Target, a SufE family protein from Verrucomicrobiae: MSLAEKQQQLIDDYQIIEDPVERFSAIVGLGKNSKGFPESARVDENLVPGCTSRVWLIGEVDDQNRAHFQLDAEAPGIKGVATLLCSLYSGEPVEEIASVEPEFVSALRIDRNLTTTRLNGLHHIRKRMLEIAGVPSNAP

Starting binder, a nanobody (VHH): QLQLVESGGGLVQAGGSLRLSCTASGSVSVNGWFRQGPGKEREFVAYINLLLDSTYYADSVKGRFTISRDNAKNTLYLQMNSLKSEDTAVYYCAAPDRRYPGTKVWGKGTRVTVSS

Predicted starting complex, target first:
């Protein structure tokens, strides 16, 4: 399954919940149930620059050129959406991560439930994921 | 082709329990339960995300109903405990219809009647 197909399946699965407010609540709940971020990784070196609340992100690329991410965040709305980002991209080839944008943010109407500041925070989280994956940030 | 078949409905006393099953044919994975009570619109009951192993429930059933899935059998379950008369409805499972984005495939429904 390609990463683009994985994202479409994720979008389709969440769209079973038709009400966007209820859907967003389900996504926020995802962050509350997310476990396993190492306490030792909750350090300033792992903070994502450009987020107005604290977001920690760690990751690595394995010997099969697949990236793996773990994230924690203080703000519950950001934590839920960022957990989706991690779930989407983790275990995927770095080339696909570089080319597949997080379309689920608009497709699931998440952008209507977050402030402009928080949407900008998501941009910085993805930028950091790309840096960890060893792909260039889009400059143009 | 793609078919969703619910089972497990029946008559039960208030406070009782039932377990609903939904078996899907084909490659699509069923992930949602809905219900339609007498004279009411169909409403969302429970959802499971198959990639993330996370669940979400309507407020009216939270704490009493549990959604689960057996991937090997392509079967979705709804365990309904502490049933109330308000839970009387035809229960439907649903899956995304990948042939027509934004639409759902529905089962035929299974009737649950909760008597006082």
């Amino acid at each position: 399954m390609s990463l683009a197909e994985k994202q479409q399946q994720l979008i389709d699965d969440y769209q079973i919940i038709e009400d966007p407010v209820e859907r967003f609540s389900a996504i926020v709940g995802l962050g509350k149930n997310s476990k396993g971020f190492p306490e030792s990784a909750r350090v300033d070196e792992n903070l994502v620059p450009g987020c107005t609340s604290r977001v920690w992100l760690i990751g690595e690329v394995d010997d099969q050129n697949r990236a793996h991410f773990q994230l924690d965040a203080e703000a519950p709305g950001i934590k839920g959406v960022a957990t989706l980002l991690c779930s989407l991209y983790s275990g995927e080839p770095v080339e696909e991560i570089a080319s597949v944008e997080p379309e689920f943010v608009s497709a699931l109407r998440i952008d209507r439930n977050l402030t402009t500041t928080r949407l900008n925070g998501l941009h910085h989280i993805r930028k950091r994921m790309l840096e960890i994956a060893g792909v260039p940030s889009n400059a143009p | 082709q793609l078919q969703l078949v619910e089972s497990g409905g029946g008559l039960v006393q208030a406070g009782g329990s039932l377990r609903l099953s939904c078996t899907a044919s084909g490659s699509v994975s069923v992930n949602g339960w809905f219900r339609q009570g007498p004279g009411k619109e169909r409403e969302f009951v429970a959802y499971i995300n198959l990639l993330l192993d996370s669940t979400y429930y309507a407020d009216s059933v939270k704490g009493r109903f549990t959604i689960s899935r057996d991937n090997a059998k392509n079967t979705l379950y709804l365990q309904m405990n502490s049933l109330k008369s308000e839970d009387t409805a035809v229960y439907y499972c649903a899956a995304p219809d990948r042939r027509y984005p934004g639409t759902k495939v529905w089962g035929k429904g299974t009737r649950v009647t909760v008597s006082s």

The site was a mostly helical surface of the target, where I16 and the loop residue I17 lay among the acidic D12, D13, E18 and E22, with Y14, A26 and L30 offering further nonpolar surface. In the starting design, binder F34, F44, Y47 and P96 gathered around the two isoleucines, binder Y56 lay against target I17, E22, S25 and A26, and binder K104 formed a salt bridge with target E18. Residues are numbered sequentially along each chain, not by an antibody scheme. Every structure and effect described here was computed from a model of the complex, and none was measured.

N49I, made on the starting design, ranked about the same and was not kept. Binder N49 had only grazed target L10, D13 and Y14, whereas isoleucine settled against D13 and Y14, and the backbone of binder L50 gained a hydrogen bond to target D13. However, binder Y47 lost its packing on target D13 and Y14, and binder F44 left target I17, so gains and losses may have cancelled.

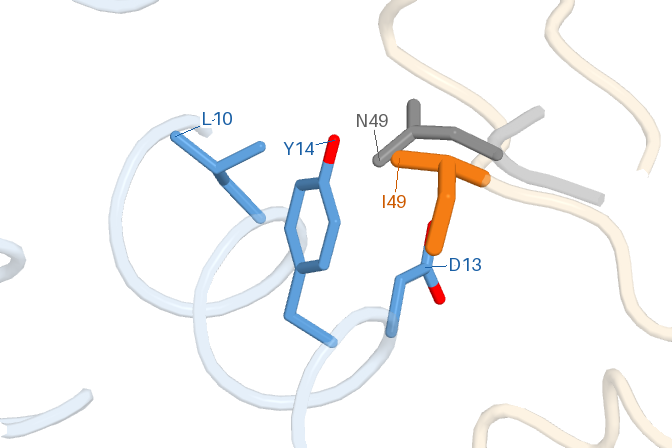
N49I beside target L10, D13 and Y14, with the old side chain in gray, the new one in orange and target residues in blue. Only one of the repeated predictions is pictured each time, with dashes for its possible hydrogen bonds; the text counts only contacts that most of the models share.

N49H likewise left predicted binding essentially unchanged. Histidine rested against target L10, D13 and Y14 and hydrogen-bonded to the L10 backbone. Binder F44 and L50 also gained contacts, while binder P96 lost target I16. Neither replacement at position 49 turned closer contact into an advantage, and the starting design remained the running best.

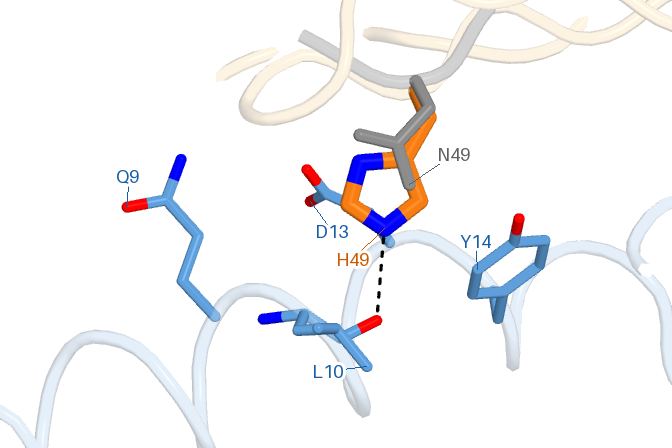
N49H with target Q9, L10, D13 and Y14.

The double mutation S54M/Y56F was predicted to bind better and became the running best. Binder S54 had scarcely reached target Y14 and L30, while methionine lay against both and against A26. Phenylalanine at binder position 56 kept the ring on target E22, S25 and A26 but gave up I17. The hydrogen bond to the target D13 backbone passed from binder N31 to Y47, and binder V30 and P96 came against that aspartate. Either the added nonpolar contact or the removal of a partly buried hydroxyl could have helped, and this variant did not separate the two.

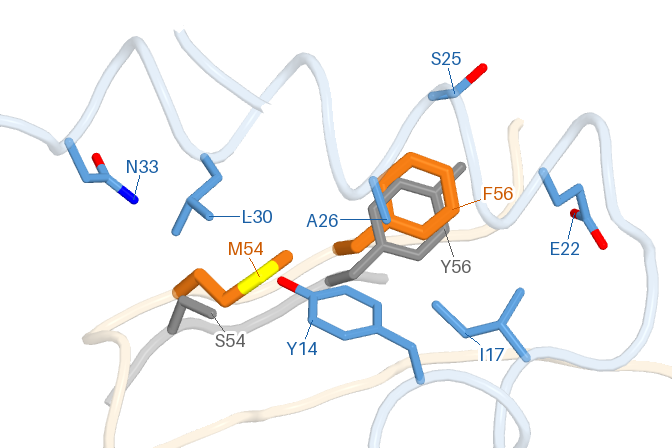
S54M/Y56F among target Y14, I17, E22, S25, A26 and L30.

G32F was a far poorer predicted binder than the new running best. Binder G32 had sat just within reach of target I16, and with phenylalanine there the nanobody could not be placed reliably on the target. A large ring probably had no room so close to where binder F34 and Y47 met that isoleucine.

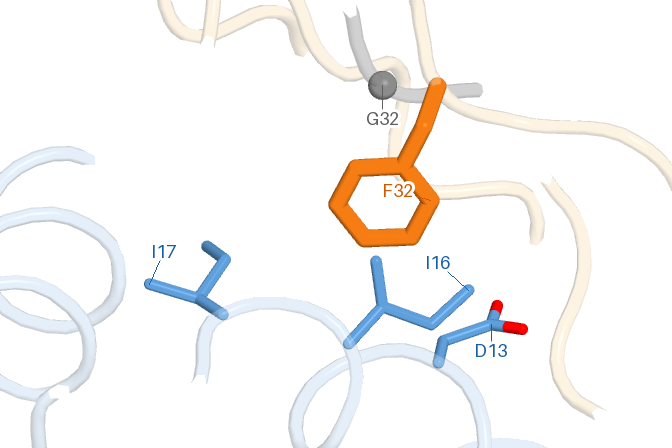
G32F near target D13, I16 and I17.

R98I was computed to be strongly unfavorable. Binder R98 had leaned on target Q9 and formed a salt bridge with target D13, and the variant yielded no dependable model of the complex. A short, branched, uncharged side chain can supply neither the reach nor the charge of arginine, which suggests that the pairing with this acidic helix mattered.

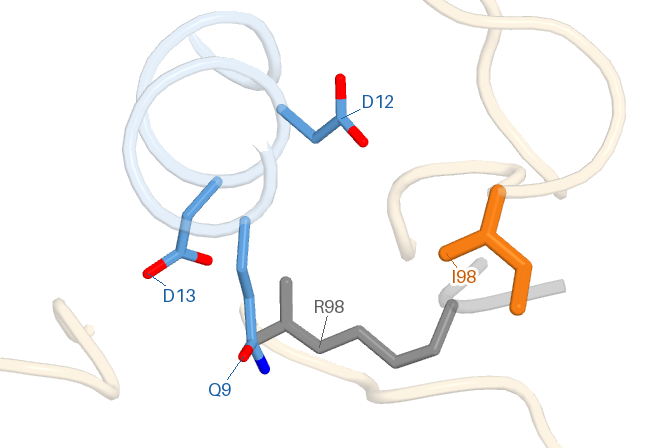
R98I with target Q9, D12 and D13.

V30R/F56L ranked far worse. The nanobody adopted a different pose, in which R30 touched target Q9 and formed a salt bridge with target D13, where valine had simply packed. Binder L56 met target Y14 instead of the E22, S25 and A26 surface that phenylalanine had covered. The new salt bridge evidently did not make up for the rearrangement, though the loss could not be assigned to either mutation alone.

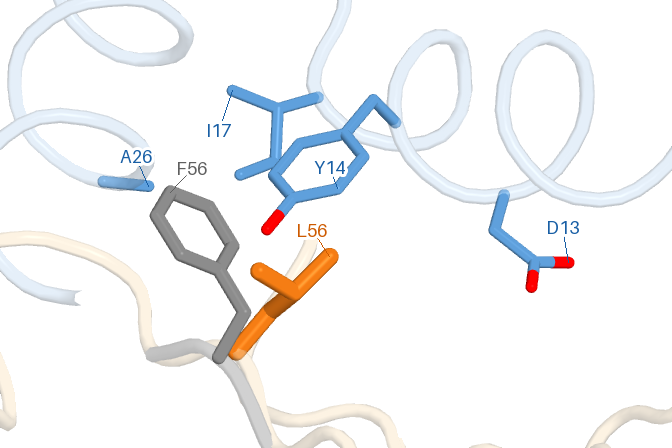
F56L with target D13, Y14, I17 and A26, the old binder laid onto the new pose.

F56I, on its own, was predicted to bind much worse. No convincing arrangement of the complex emerged once the binder's ring was taken off target E22, S25 and A26. Since isoleucine is also hydrophobic, shape was the likely issue: a flat ring can lie over small helix residues such as serine and alanine in a way that a branched side chain cannot.

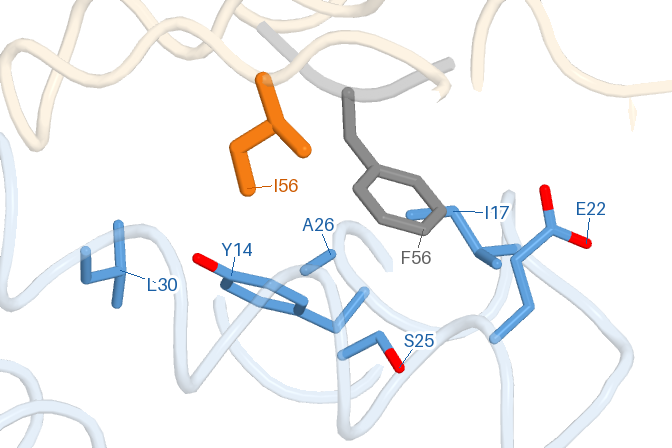
F56I among target Y14, I17, E22, S25, A26 and L30.

Together, P96W/P101Q were predicted to destabilize the complex severely. Binder P96 had fitted against target D12, D13 and I16, and binder P101 against target Q8, but the variant's placement was too uncertain to read new contacts from. Tryptophan may have been too bulky, or losing the prolines may have loosened the binder loop that carried R98. The two mutations could not be judged separately.

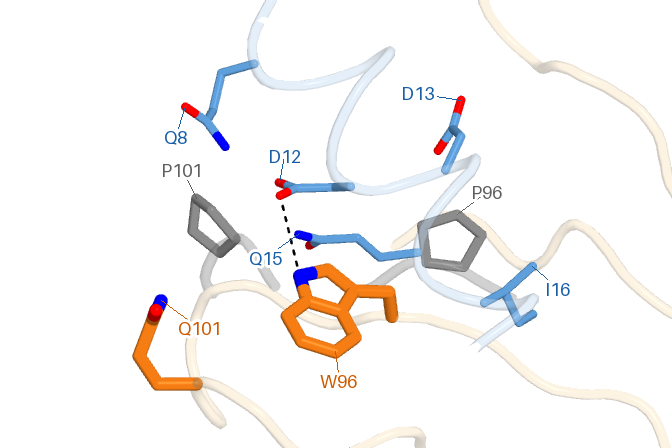
P96W/P101Q with target Q8, D12, D13, Q15 and I16.

F56E was a poorer predicted binder. Glutamate hydrogen-bonded to target S25 and touched I17 and A26, but the packing on target E22 was gone, and binder Y47 lost target Y14. The hydrogen bond apparently did not repay the loss of the ring, and a negative charge near target E22 may have added to the cost.

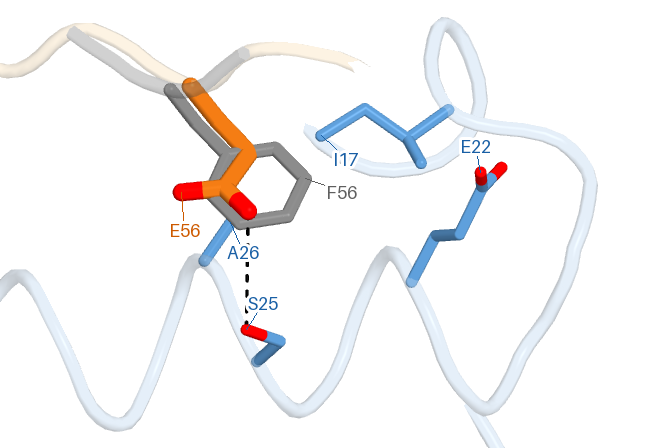
F56E beside target I17, E22, S25 and A26.

P96K ranked far below the running best. Where binder P96 had sat against target D12, D13 and I16, lysine gave no trustworthy pose. A positive charge might seem suited to those aspartates, so the result suggests that the compact shape or backbone constraint of proline counted for more here than charge matching.

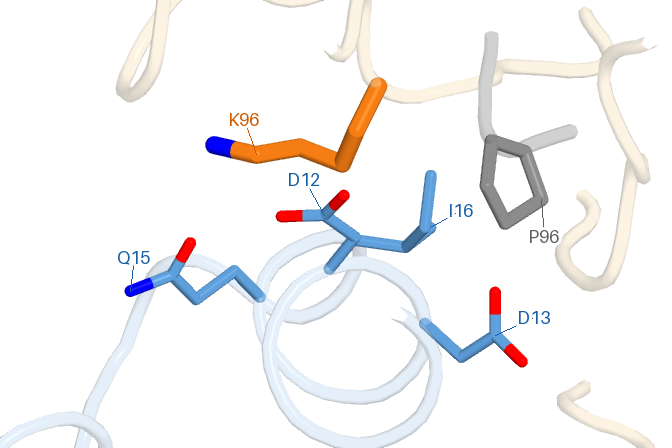
P96K near target D12, D13, Q15 and I16.

N31V was computed to be favorable and joined S54M/Y56F in the running best. Binder N31 no longer had a stable contact with the target in this background, and valine made none either. Elsewhere, binder Y47 lost target Y14 and binder P96 lost target D13, so the contacts did not explain the gain. Valine favors extended backbone conformations and may have steadied this part of the nanobody.

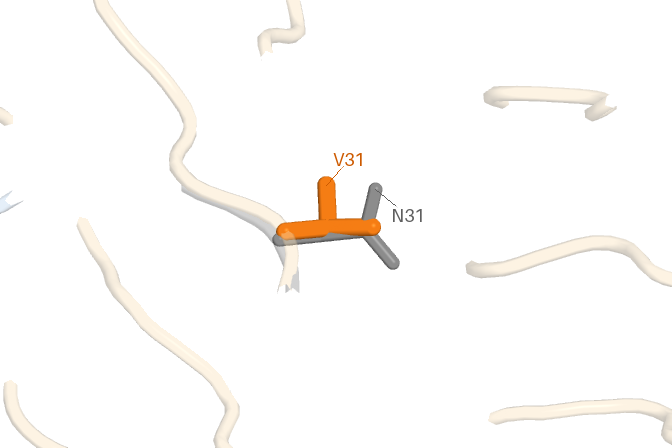
N31V, with no target residue close enough to be drawn.

With M54L, predicted binding was about the same, and methionine stayed. Leucine covered the same target residues, Y14, A26 and L30, and also reached G29. The two nonpolar side chains are similar in size and appeared interchangeable on this stretch of helix.

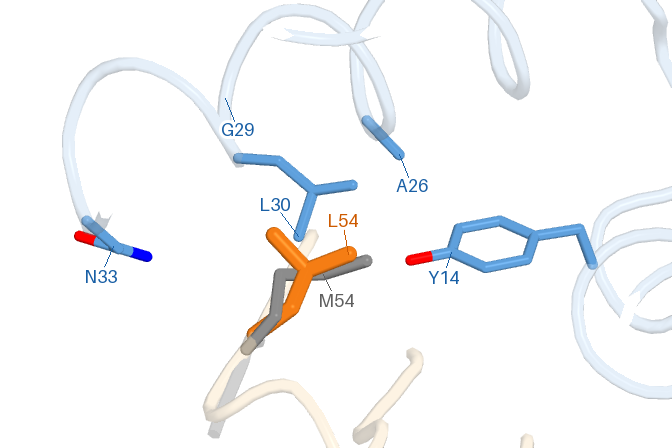
M54L with target Y14, A26, G29, L30 and N33.

M54S, which restored the starting residue, was predicted to bind better and was carried forward. Serine gave up methionine's packing on target Y14, A26 and L30, only brushing Y14 and L30, while binder Y47 regained its contact with target Y14. A small residue may have let its neighbors seat more comfortably. The result also pointed to Y56F as the useful half of S54M/Y56F, although N31V had changed the background in between.

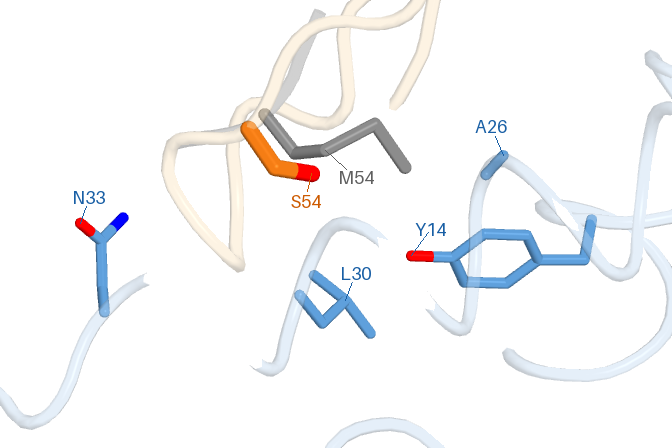
M54S beside target Y14, A26, L30 and N33.

N49P/P96L was a much poorer predicted binder. Binder P49 rested on target Y14, which asparagine had only skimmed, and L96 touched target D12 and D13, where proline had touched D12 and I16. Binder V31, Y47 and L50 gained contacts, but binder S29 lost its hydrogen bond to target D13, V30 left the same aspartate, and F56 left target E22. The outcome matched the other replacements of binder P96, though a new proline at position 49 could also have strained the backbone.

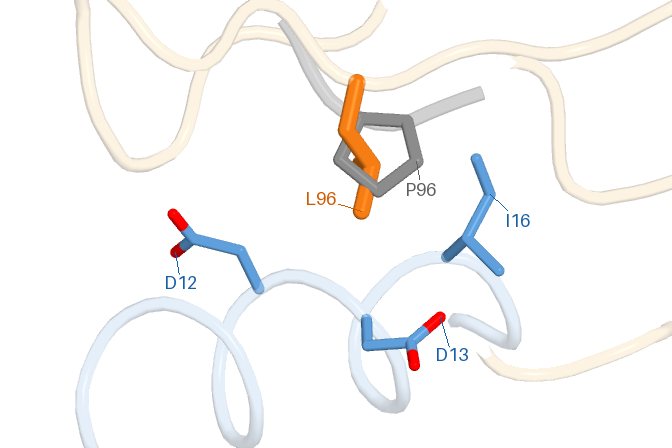
P96L with target D12, D13 and I16.

S54Y was predicted to destabilize the complex. In place of serine's slight contact, tyrosine lay along target A26, G29, L30 and N33 and hydrogen-bonded to the backbone of A26 and L30, while binder F44 gained target E22. These added contacts did not account for the decline. Methionine and tyrosine had each ranked below serine, with leucine level with methionine, so bulk at this position may have carried a cost that outweighed its packing.

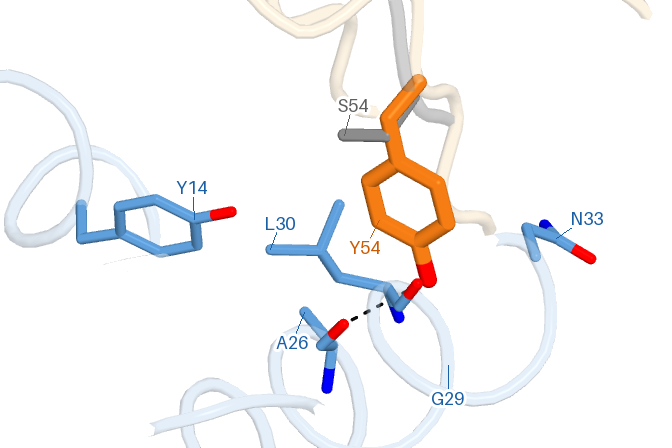
S54Y among target Y14, A26, G29, L30 and N33.

D53S made no appreciable difference to the ranking and was not adopted. Binder D53 had no persistent partner on the target, and serine came only to the edge of target N33. The position seemed peripheral, with little depending on its charge.

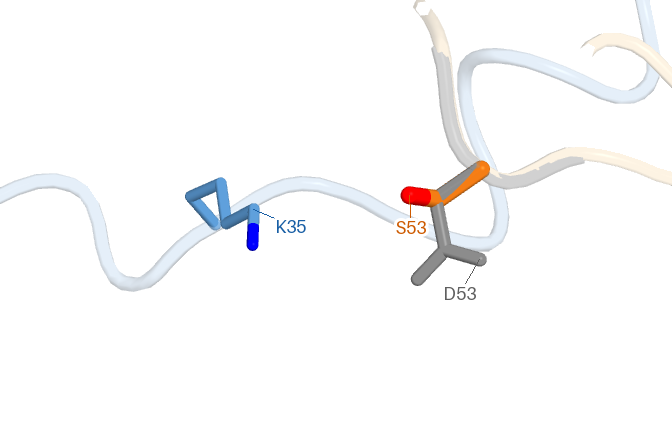
D53S with target K35.

The charge reversal K104D was computed to be roughly neutral, and lysine was retained. Aspartate still touched target I16 but lost the packing and salt bridge with target E18, and binder P96 also came off target I16. That salt bridge apparently contributed little, perhaps because an exposed ion pair competes with water. This contrasted with the large predicted loss on replacing binder R98.

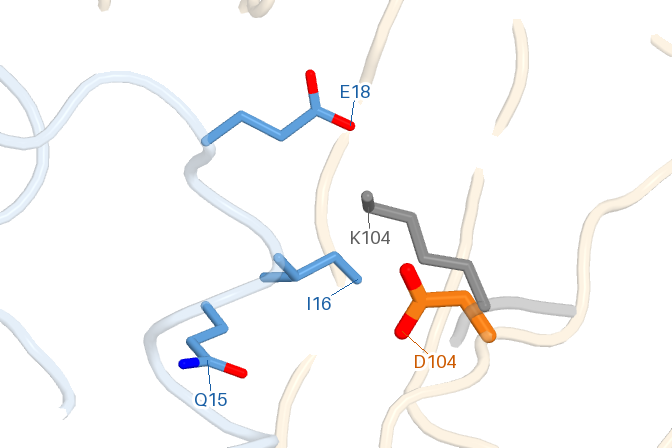
K104D near target Q15, I16 and E18.

L51H was predicted to bind about as well as the running best, which stayed in place. Binder L51 had made only glancing contact with target D13, and histidine formed a hydrogen bond to target S87. A polar contact at the rim probably just replaced similar bonds to water.

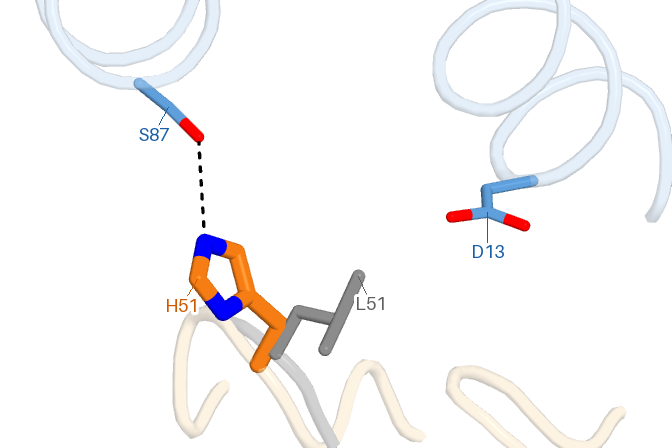
L51H with target D13 and S87.

The best design overall was the starting nanobody with N31V/Y56F, position 54 having returned to serine. It ranked far better than the start, and its interface was modelled with confidence.

Final binder: QLQLVESGGGLVQAGGSLRLSCTASGSVSVVGWFRQGPGKEREFVAYINLLLDSTFYADSVKGRFTISRDNAKNTLYLQMNSLKSEDTAVYYCAAPDRRYPGTKVWGKGTRVTVSS

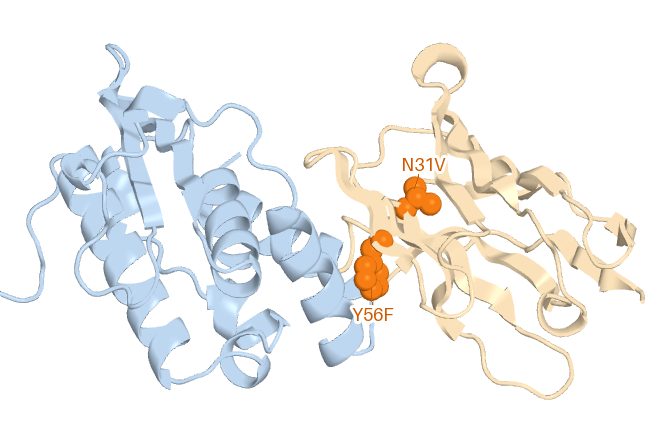
The whole final complex, with the target in pale blue, the binder in pale orange and the side chains changed by N31V/Y56F as orange spheres.

The predictions favored a binder that surrounded target I16 and I17 with aromatic side chains: F34 on I16, F44 on I17 and Y47 on both, with Y47 also touching target Y14 and hydrogen-bonding to the target D13 backbone. Binder L52 covered target Y14 and L30. These binder positions were not mutated, so their roles rested on the modelled contacts alone. Target D13 was the polar focus, met by a hydrogen bond from binder S29, packing from V30 and a salt bridge from R98. Nearby, binder P101 lay on target Q8, and the backbone of binder G102 hydrogen-bonded to target D12.

Among the binder positions that were varied, the predictions favored phenylalanine at 56, over target E22, S25 and A26; proline at 96, against target D12 and I16; and the long, positive arginine at 98. They also preferred glycine at 32, a small serine at 54 and valine at 31, although that valine had no lasting target contact. Positions 49, 51, 53 and 104 tolerated the single mutations tried without benefit. The changes to avoid, on these predictions, were bulk at 32 or 54, an aliphatic or acidic residue at 56, and the loss of P96 or R98. Extra packing or hydrogen bonds around the rim were not enough on their own to improve predicted binding.